# Shaping a minibinder against a DUF2237 family protein

A tyrosine on a loop of the target, a DUF2237 family protein, lies cradled by the side chains of a 64-residue helical minibinder. Every structure here is predicted, and every binding outcome is inferred from those predictions rather than measured.

Target sequence: MRLIISLFLLFQLIQLIQSMQVKQALNVFSRPLQLCCNNPKTGFFRDGFCNTNALDAGRHLVCVKVTNDFLKFSKQRGNDLITPIPEYNFPGLKHGDCWCLCVLRWKEAFEAGKAPYINLEATHIKTLEYVKLEDLMKYDISKLPQFQQSINIMNDSL

Starting binder: MLSDEEIFELFKYMGLKYGDPLALAMSAAIKEVGMDPQELYDVLSKDPIAKEMVKDARREVLGE

This is the structural model for those sequences.
Amino acid sequence: MRLIISLFLLFQLIQLIQSMQVKQALNVFSRPLQLCCNNPKTGFFRDGFCNTNALDAGRHLVCVKVTNDFLKFSKQRGNDLITPIPEYNFPGLKHGDCWCLCVLRWKEAFEAGKAPYINLEATHIKTLEYVKLEDLMKYDISKLPQFQQSINIMNDSL
Amino acid sequence: MLSDEEIFELFKYMGLKYGDPLALAMSAAIKEVGMDPQELYDVLSKDPIAKEMVKDARREVLGE
């Protein structure tokens, strides 16, 4: 009983340490990083957060709502997010899906006029190492008129 | 035998160039073998999709 309780407490401590690390992940406003989405389950760790570590060399930091225009552009540039990959449990993205996007792929799309809009509260603070906050703010999805955002979802189907 | 540091440089090159396709492969590999760079490299080198990225990275980073 005492050994089982001690192992349980050790396990609980490990879980607490992991939880504290998640709380220390910050968004571009230096606030706690928010969930990007769970369907599809996105993020380098496939946990819905645009969090990162040293193995995430692509820096999948930017929580976006993808458009068909972006998806086609990004595929042409070598970042195919459309085609399903069953081996990786990836169903392919469609217009309106959220995704933790590689920061340099967002930057590439921004420079080409193809960038998708961003949920900045779910976008990791390390994004600022690559893109100015002022440029990210131009694509803040929360600032879009609700009518234009709804129209973009419905009409940007291709 | 590649050192861990050489493997991380390959991963850095691949992540910057290939983006999400590499990340999907890496996430699947981590689920299979954990986060050891040597084991991850071995899995990616044999993966039908990622192995071409590994070949490109070796050529560009290591001069092969």

That tyrosine is the target's Tyr88, surrounded by binder Leu24, Ala25, Ala28, Asp47 and Ile49. The binder's second helix also meets target Phe44, His60, Asn79 and Trp99, while a hydrophobic cluster covers target Leu55. All substitutions are made in the binder.

## 1. Gly19Thr

What does Gly19Thr do to binding strength? Predicted strength falls sharply. Gly19, in the loop between the first two helices, grazes target His60, Asn79, Cys102 and Arg105. With threonine, no reliable binding pose emerges. A branched side chain may strain this turn in the starting design, which remains the best design so far.

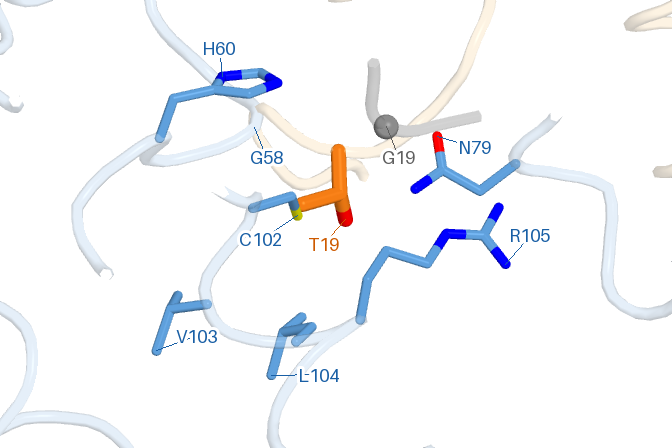
Gly19Thr is overlaid on the earlier pose, with the old residue gray, the new one orange, and target residues including His60, Asn79, Cys102 and Arg105 blue. In every panel, a dashed line is a polar contact in that particular model; the text counts only contacts that most of the models share.

## 2. Asp20His and Ala23Thr

Would Asp20His with Ala23Thr make the complex more or less stable? Much less stable, in the prediction. On helix 2, Asp20 hydrogen-bonds to target His60, Asn79 and Trp99, and Ala23 rests against that same histidine. The new design cannot be placed confidently. Both replacements are larger, so crowding is plausible, but neither can be blamed alone.

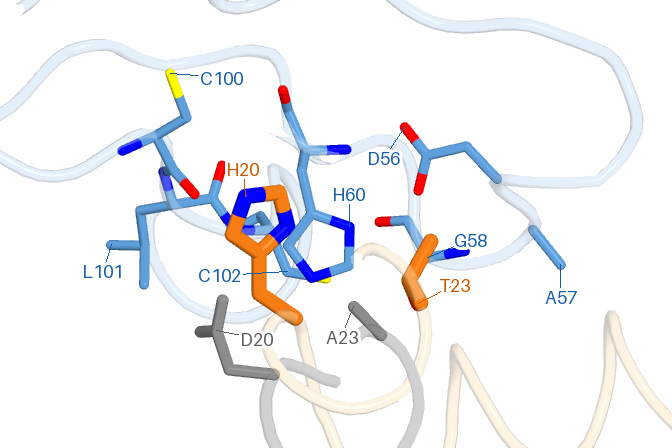
Asp20His and Ala23Thr are overlaid on the earlier pose near target Gly58, His60 and Cys102.

## 3. Lys12Trp

Is Lys12Trp expected to enhance or reduce affinity? It is expected to reduce it. Lys12, on helix 1, only brushes target Ala57, and with tryptophan the pose becomes uncertain. This edge of the interface may suit a flexible, charged side chain better than a bulky ring.

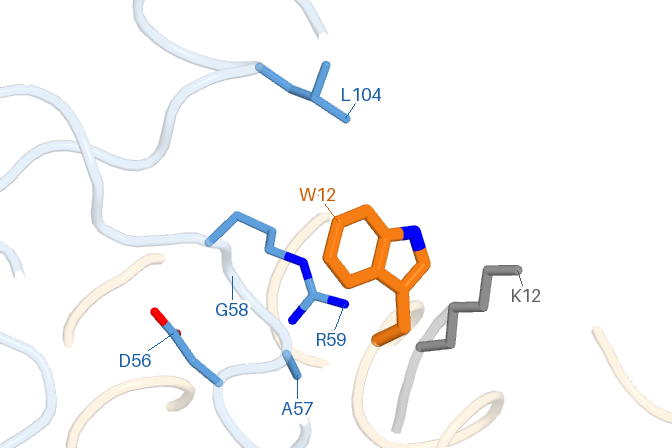
Lys12Trp is shown near target Asp56, Ala57 and Arg59.

## 4. Lys17Trp

Does Lys17Trp undermine what the best design so far does well? Yes, predicted binding suffers badly. Lys17, on helix 1, hydrogen-bonds through its backbone to target Arg105, whereas the tryptophan design finds no convincing pose. Tryptophan has the same backbone groups, so that contact alone does not explain the loss.

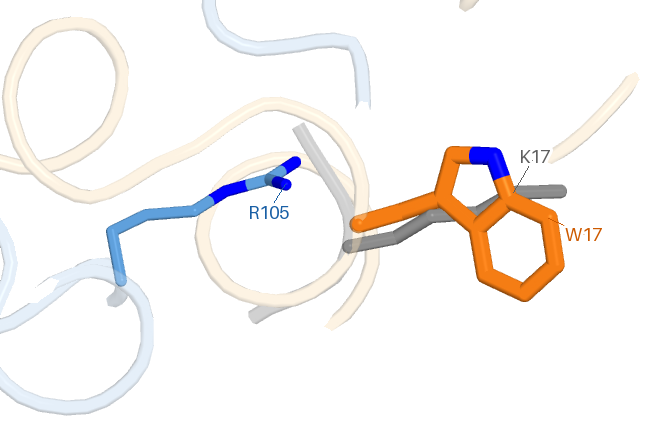
Lys17Trp is overlaid on the earlier pose beside target Arg105.

## 5. Pro21Leu and Met35Glu

How do Pro21Leu and Met35Glu affect binding strength? Computed strength increases, and both are carried forward. On helix 2, Pro21 lies against target Asn79, while leucine instead skims target Ile85 and Tyr88. In a binder loop, Glu35 keeps methionine's contact with target Leu55 and adds a hydrogen bond to target Asn53. Glutamate's carbon stem and polar tip seem suited to that mixed surface, though either substitution could supply the gain.

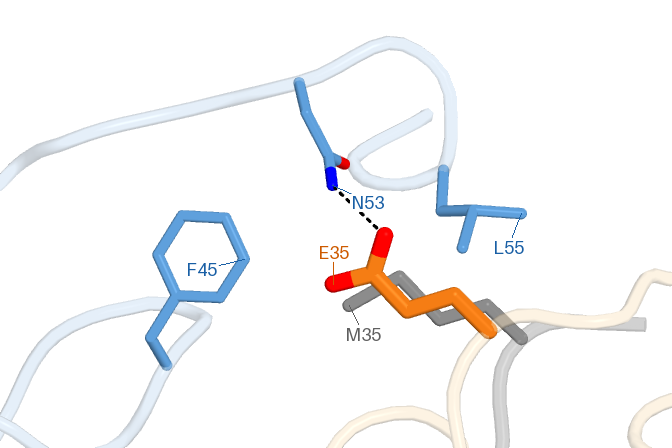
Met35Glu is shown with target Phe45, Asn53 and Leu55.

## 6. Asp20Leu

With Asp20Leu, would the complex be more or less stable? It is modelled as about equally stable. Leucine gives up the hydrogen bonds to target His60, Asn79 and Trp99, keeps touching target Leu81 and reaches target Phe90. Binder Ala23 and Leu24 also lose contact with target His60 and Trp99, respectively. Hydrophobic burial may offset these losses, but Asp20 stays.

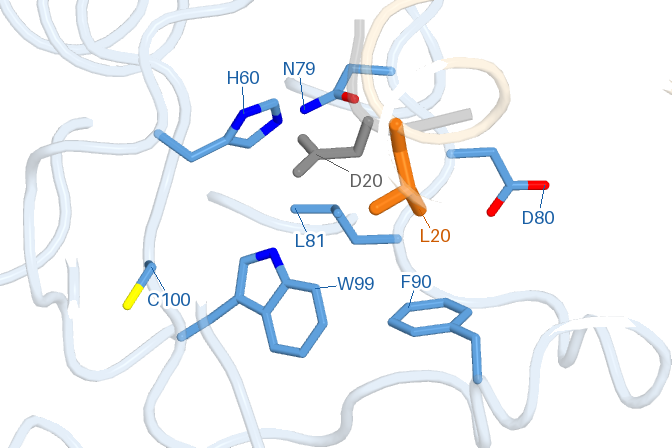
Asp20Leu is shown among target His60, Asn79, Leu81, Phe90 and Trp99.

## 7. Ala25Ile

Should we expect Ala25Ile to raise or lower affinity? Expect it to lower affinity. Either side chain on helix 2 touches target Tyr88, but with isoleucine, binder Asp47 and Ile49 no longer nestle against the ring. The extra bulk probably displaces its neighbours, and alanine is retained.

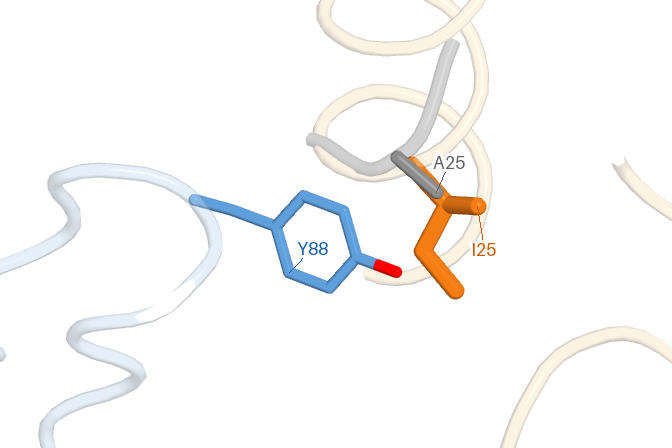
Ala25Ile is shown beside target Tyr88.

## 8. Leu22Met

Does Leu22Met undercut the best design so far? No, it builds on it, improving predicted binding, and is kept. Neither residue at this helix 2 position makes a lasting contact with the target, so the interface offers no explanation. An effect on the binder's own packing is possible.

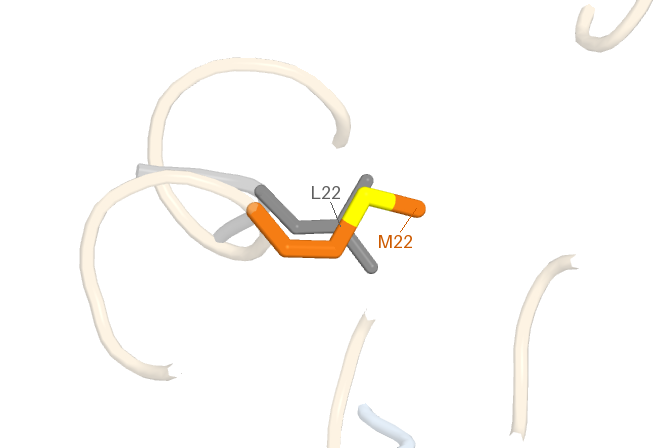
Leu22Met is shown with no target residue close enough to draw.

## 9. Leu24Thr

What happens to binding strength with Leu24Thr? It is predicted to drop steeply. Leu24 reaches from helix 2 into an aromatic cluster of target Tyr88, Phe90 and Trp99. Threonine gains a hydrogen bond to target Arg46 but touches only the tyrosine in that cluster. The polar bond is apparently poor compensation for lost hydrophobic packing.

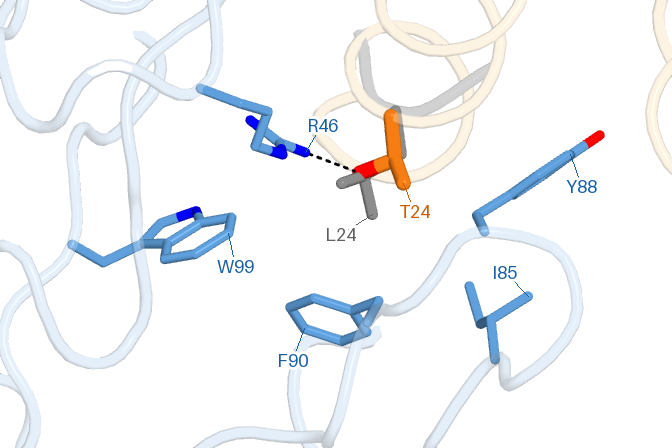
Leu24Thr is shown with target Arg46, Tyr88, Phe90 and Trp99.

## 10. Ala23Ile and Ala25Pro

Would Ala23Ile plus Ala25Pro stabilize or destabilize the complex? The modelled complex is far less stable. Ile23 keeps alanine's contacts with target Phe44 and His60 and adds target Gly43, while Pro25 still meets target Tyr88. Binder Asp20 and Leu21 gain contacts too.

However, binder Ser27 loses its hydrogen bond to the target's Phe44 backbone, binder Leu24 leaves target Trp99, and binder Asp47 stops pressing against target Tyr88. Isoleucine may wedge helix 2 aside, or proline may distort it. Neither is kept.

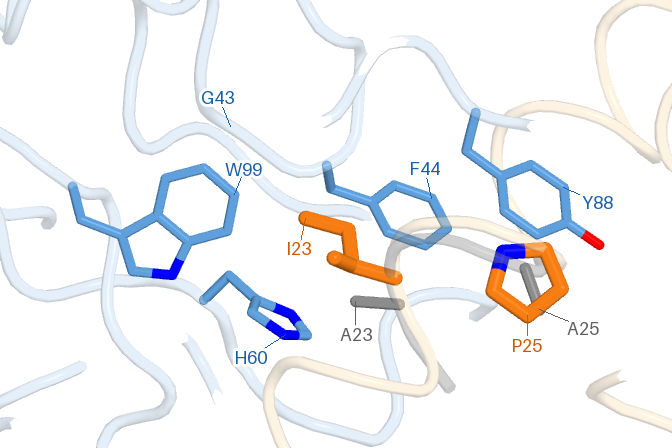
Ala23Ile and Ala25Pro are shown with target Gly43, Phe44, His60, Tyr88 and Trp99.

## 11. Asp20Leu and Ala25Leu

Are Asp20Leu and Ala25Leu together likely to enhance or reduce affinity? They are expected to reduce it greatly. Leu20 trades aspartate's polar network for contact with target Phe90. Leu25 still touches target Tyr88, but binder Asp47 loses its hydrogen bond there. Since Asp20Leu alone is roughly neutral in design 6, suspicion falls on bulk at position 25, although that comparison lacks Met22.

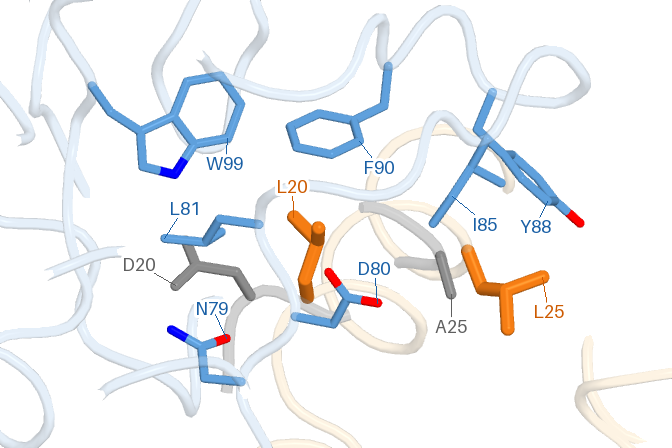
Asp20Leu and Ala25Leu are shown with target Asn79, Leu81, Tyr88 and Phe90.

## 12. Gly19Thr

Does Gly19Thr undermine the best design so far, with Leu21, Met22 and Glu35 now present? No, predicted binding improves, and threonine is carried forward. Where glycine makes only glancing contact, Thr19 hydrogen-bonds to target Asn79 and Arg105 and fits against target Cys102 and Arg105. Its hydroxyl and methyl groups seem to suit this partly polar patch.

Compare design 1, where the same substitution fares very poorly. The intervening changes may let the loop settle differently, so a substitution's value depends on its surroundings.

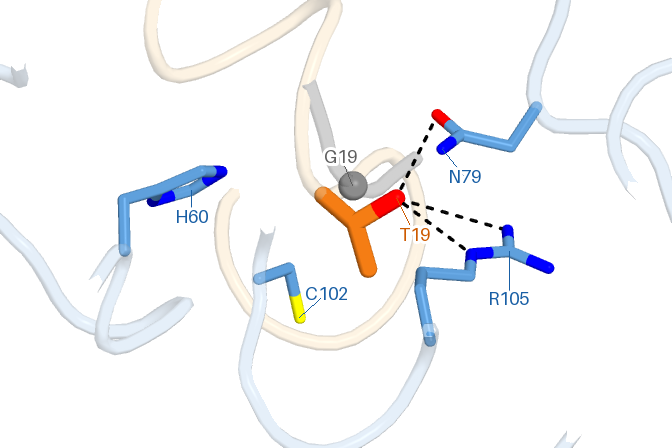
Gly19Thr is shown with target His60, Asn79, Cys102 and Arg105.

## 13. Tyr18Arg

How does Tyr18Arg change binding strength? Computed strength decreases greatly. On helix 1, tyrosine lightly touches target Asn79, and arginine just reaches target Gly78. Binder Leu21 even gains contact with target Tyr88. These shifts do not account for the decline; perhaps the aromatic ring supports the binder's fold.

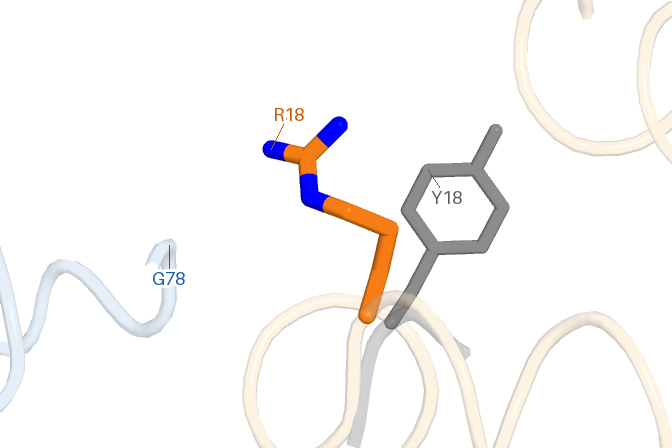
Tyr18Arg is shown near target Gly78.

## 14. Phe11Ala and Asp47Glu

If Phe11Ala and Asp47Glu go in, is the complex more or less stable? It is predicted to be much less stable. Phe11 on helix 1 covers target Leu55, and Asp47, in a loop, hydrogen-bonds to target Tyr88. No dependable pose remains after the change. Removing the ring could uncover the leucine, and lengthening the acid could misalign its bond, but their effects cannot be separated.

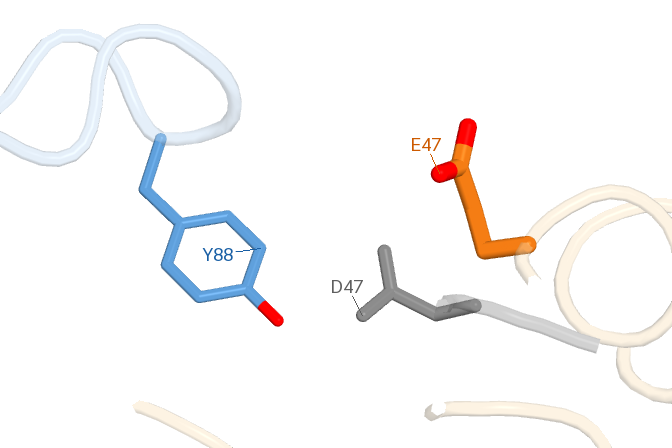
Asp47Glu is overlaid on the earlier pose beside target Tyr88.

## 15. Gly15Leu and Ile49Val

Should Gly15Leu with Ile49Val raise or lower affinity? A large reduction is expected. Gly15 on helix 1 skims target Ala57 and Gly58, and leucine presses against that alanine. On helix 4, shortening Ile49 to valine preserves contact with target Tyr88 but gives up target Glu87. Binder Leu40 also parts from target Leu55. Crowding at one position, lost reach at the other, or both may be responsible.

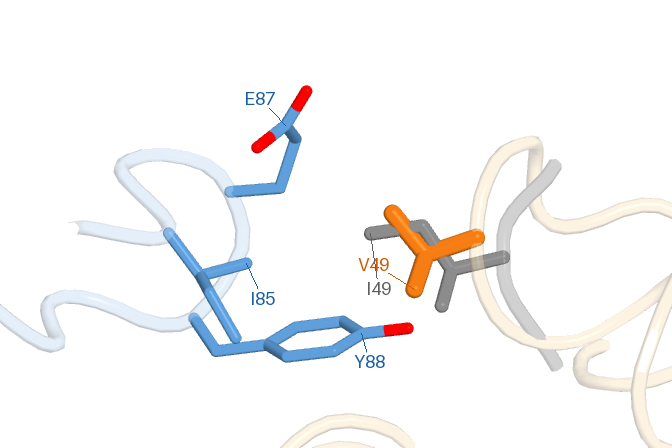
Ile49Val is shown with target Ile85, Glu87 and Tyr88.

## 16. Leu16Ile

Does Leu16Ile erode what the best design so far achieves? Yes, severely, according to the prediction. Leu16 on helix 1 has only faint contact with target Ala57, yet the isoleucine design has no trustworthy pose. That contact explains little, though branching next to the backbone may disturb the helix or its packing.

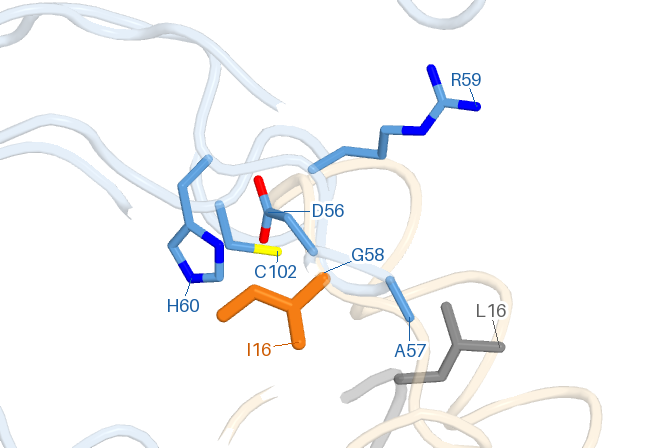
Leu16Ile is overlaid on the earlier pose near target Ala57, Gly58 and His60.

## What this target wants from a binder

Design 12 is the best overall. It carries Gly19Thr, Pro21Leu, Leu22Met and Met35Glu, and its predicted binding is far better than the starting design's, with a confidently modelled interface.

Final binder: MLSDEEIFELFKYMGLKYTDLMALAMSAAIKEVGEDPQELYDVLSKDPIAKEMVKDARREVLGE

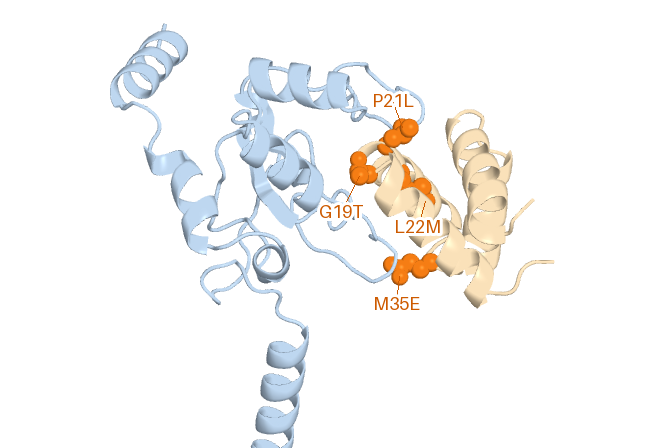
The final complex shows the target in pale blue and the binder in pale orange, with side chains that differ from the start as orange spheres.

The predictions favor a closely seated second helix, with hydrophobic Leu24 among target Tyr88, Phe90 and Trp99, small alanines at 23 and 25, and Ser27 bonding to the target's Phe44 backbone. Binder Asp47 and Ile49 supply a hydrogen bond and nonpolar packing around target Tyr88, while hydrophobic Phe11, Ile30 and Leu40 of the binder cover target Leu55.

Near target Asn79 and Arg105, they favor threonine at binder position 19, provided the background suits it, as it does with Leu21, Met22 and Glu35. Position 20 accepts a hydrogen-bonding aspartate or, in one background, leucine.

They disfavor a small polar residue at binder position 24, bulk or proline at 25 (the latter tried only in a pair), and tryptophan at 12 or 17. They also favor preserving binder Leu16 and Tyr18, since even a residue that scarcely meets the target can be costly to replace.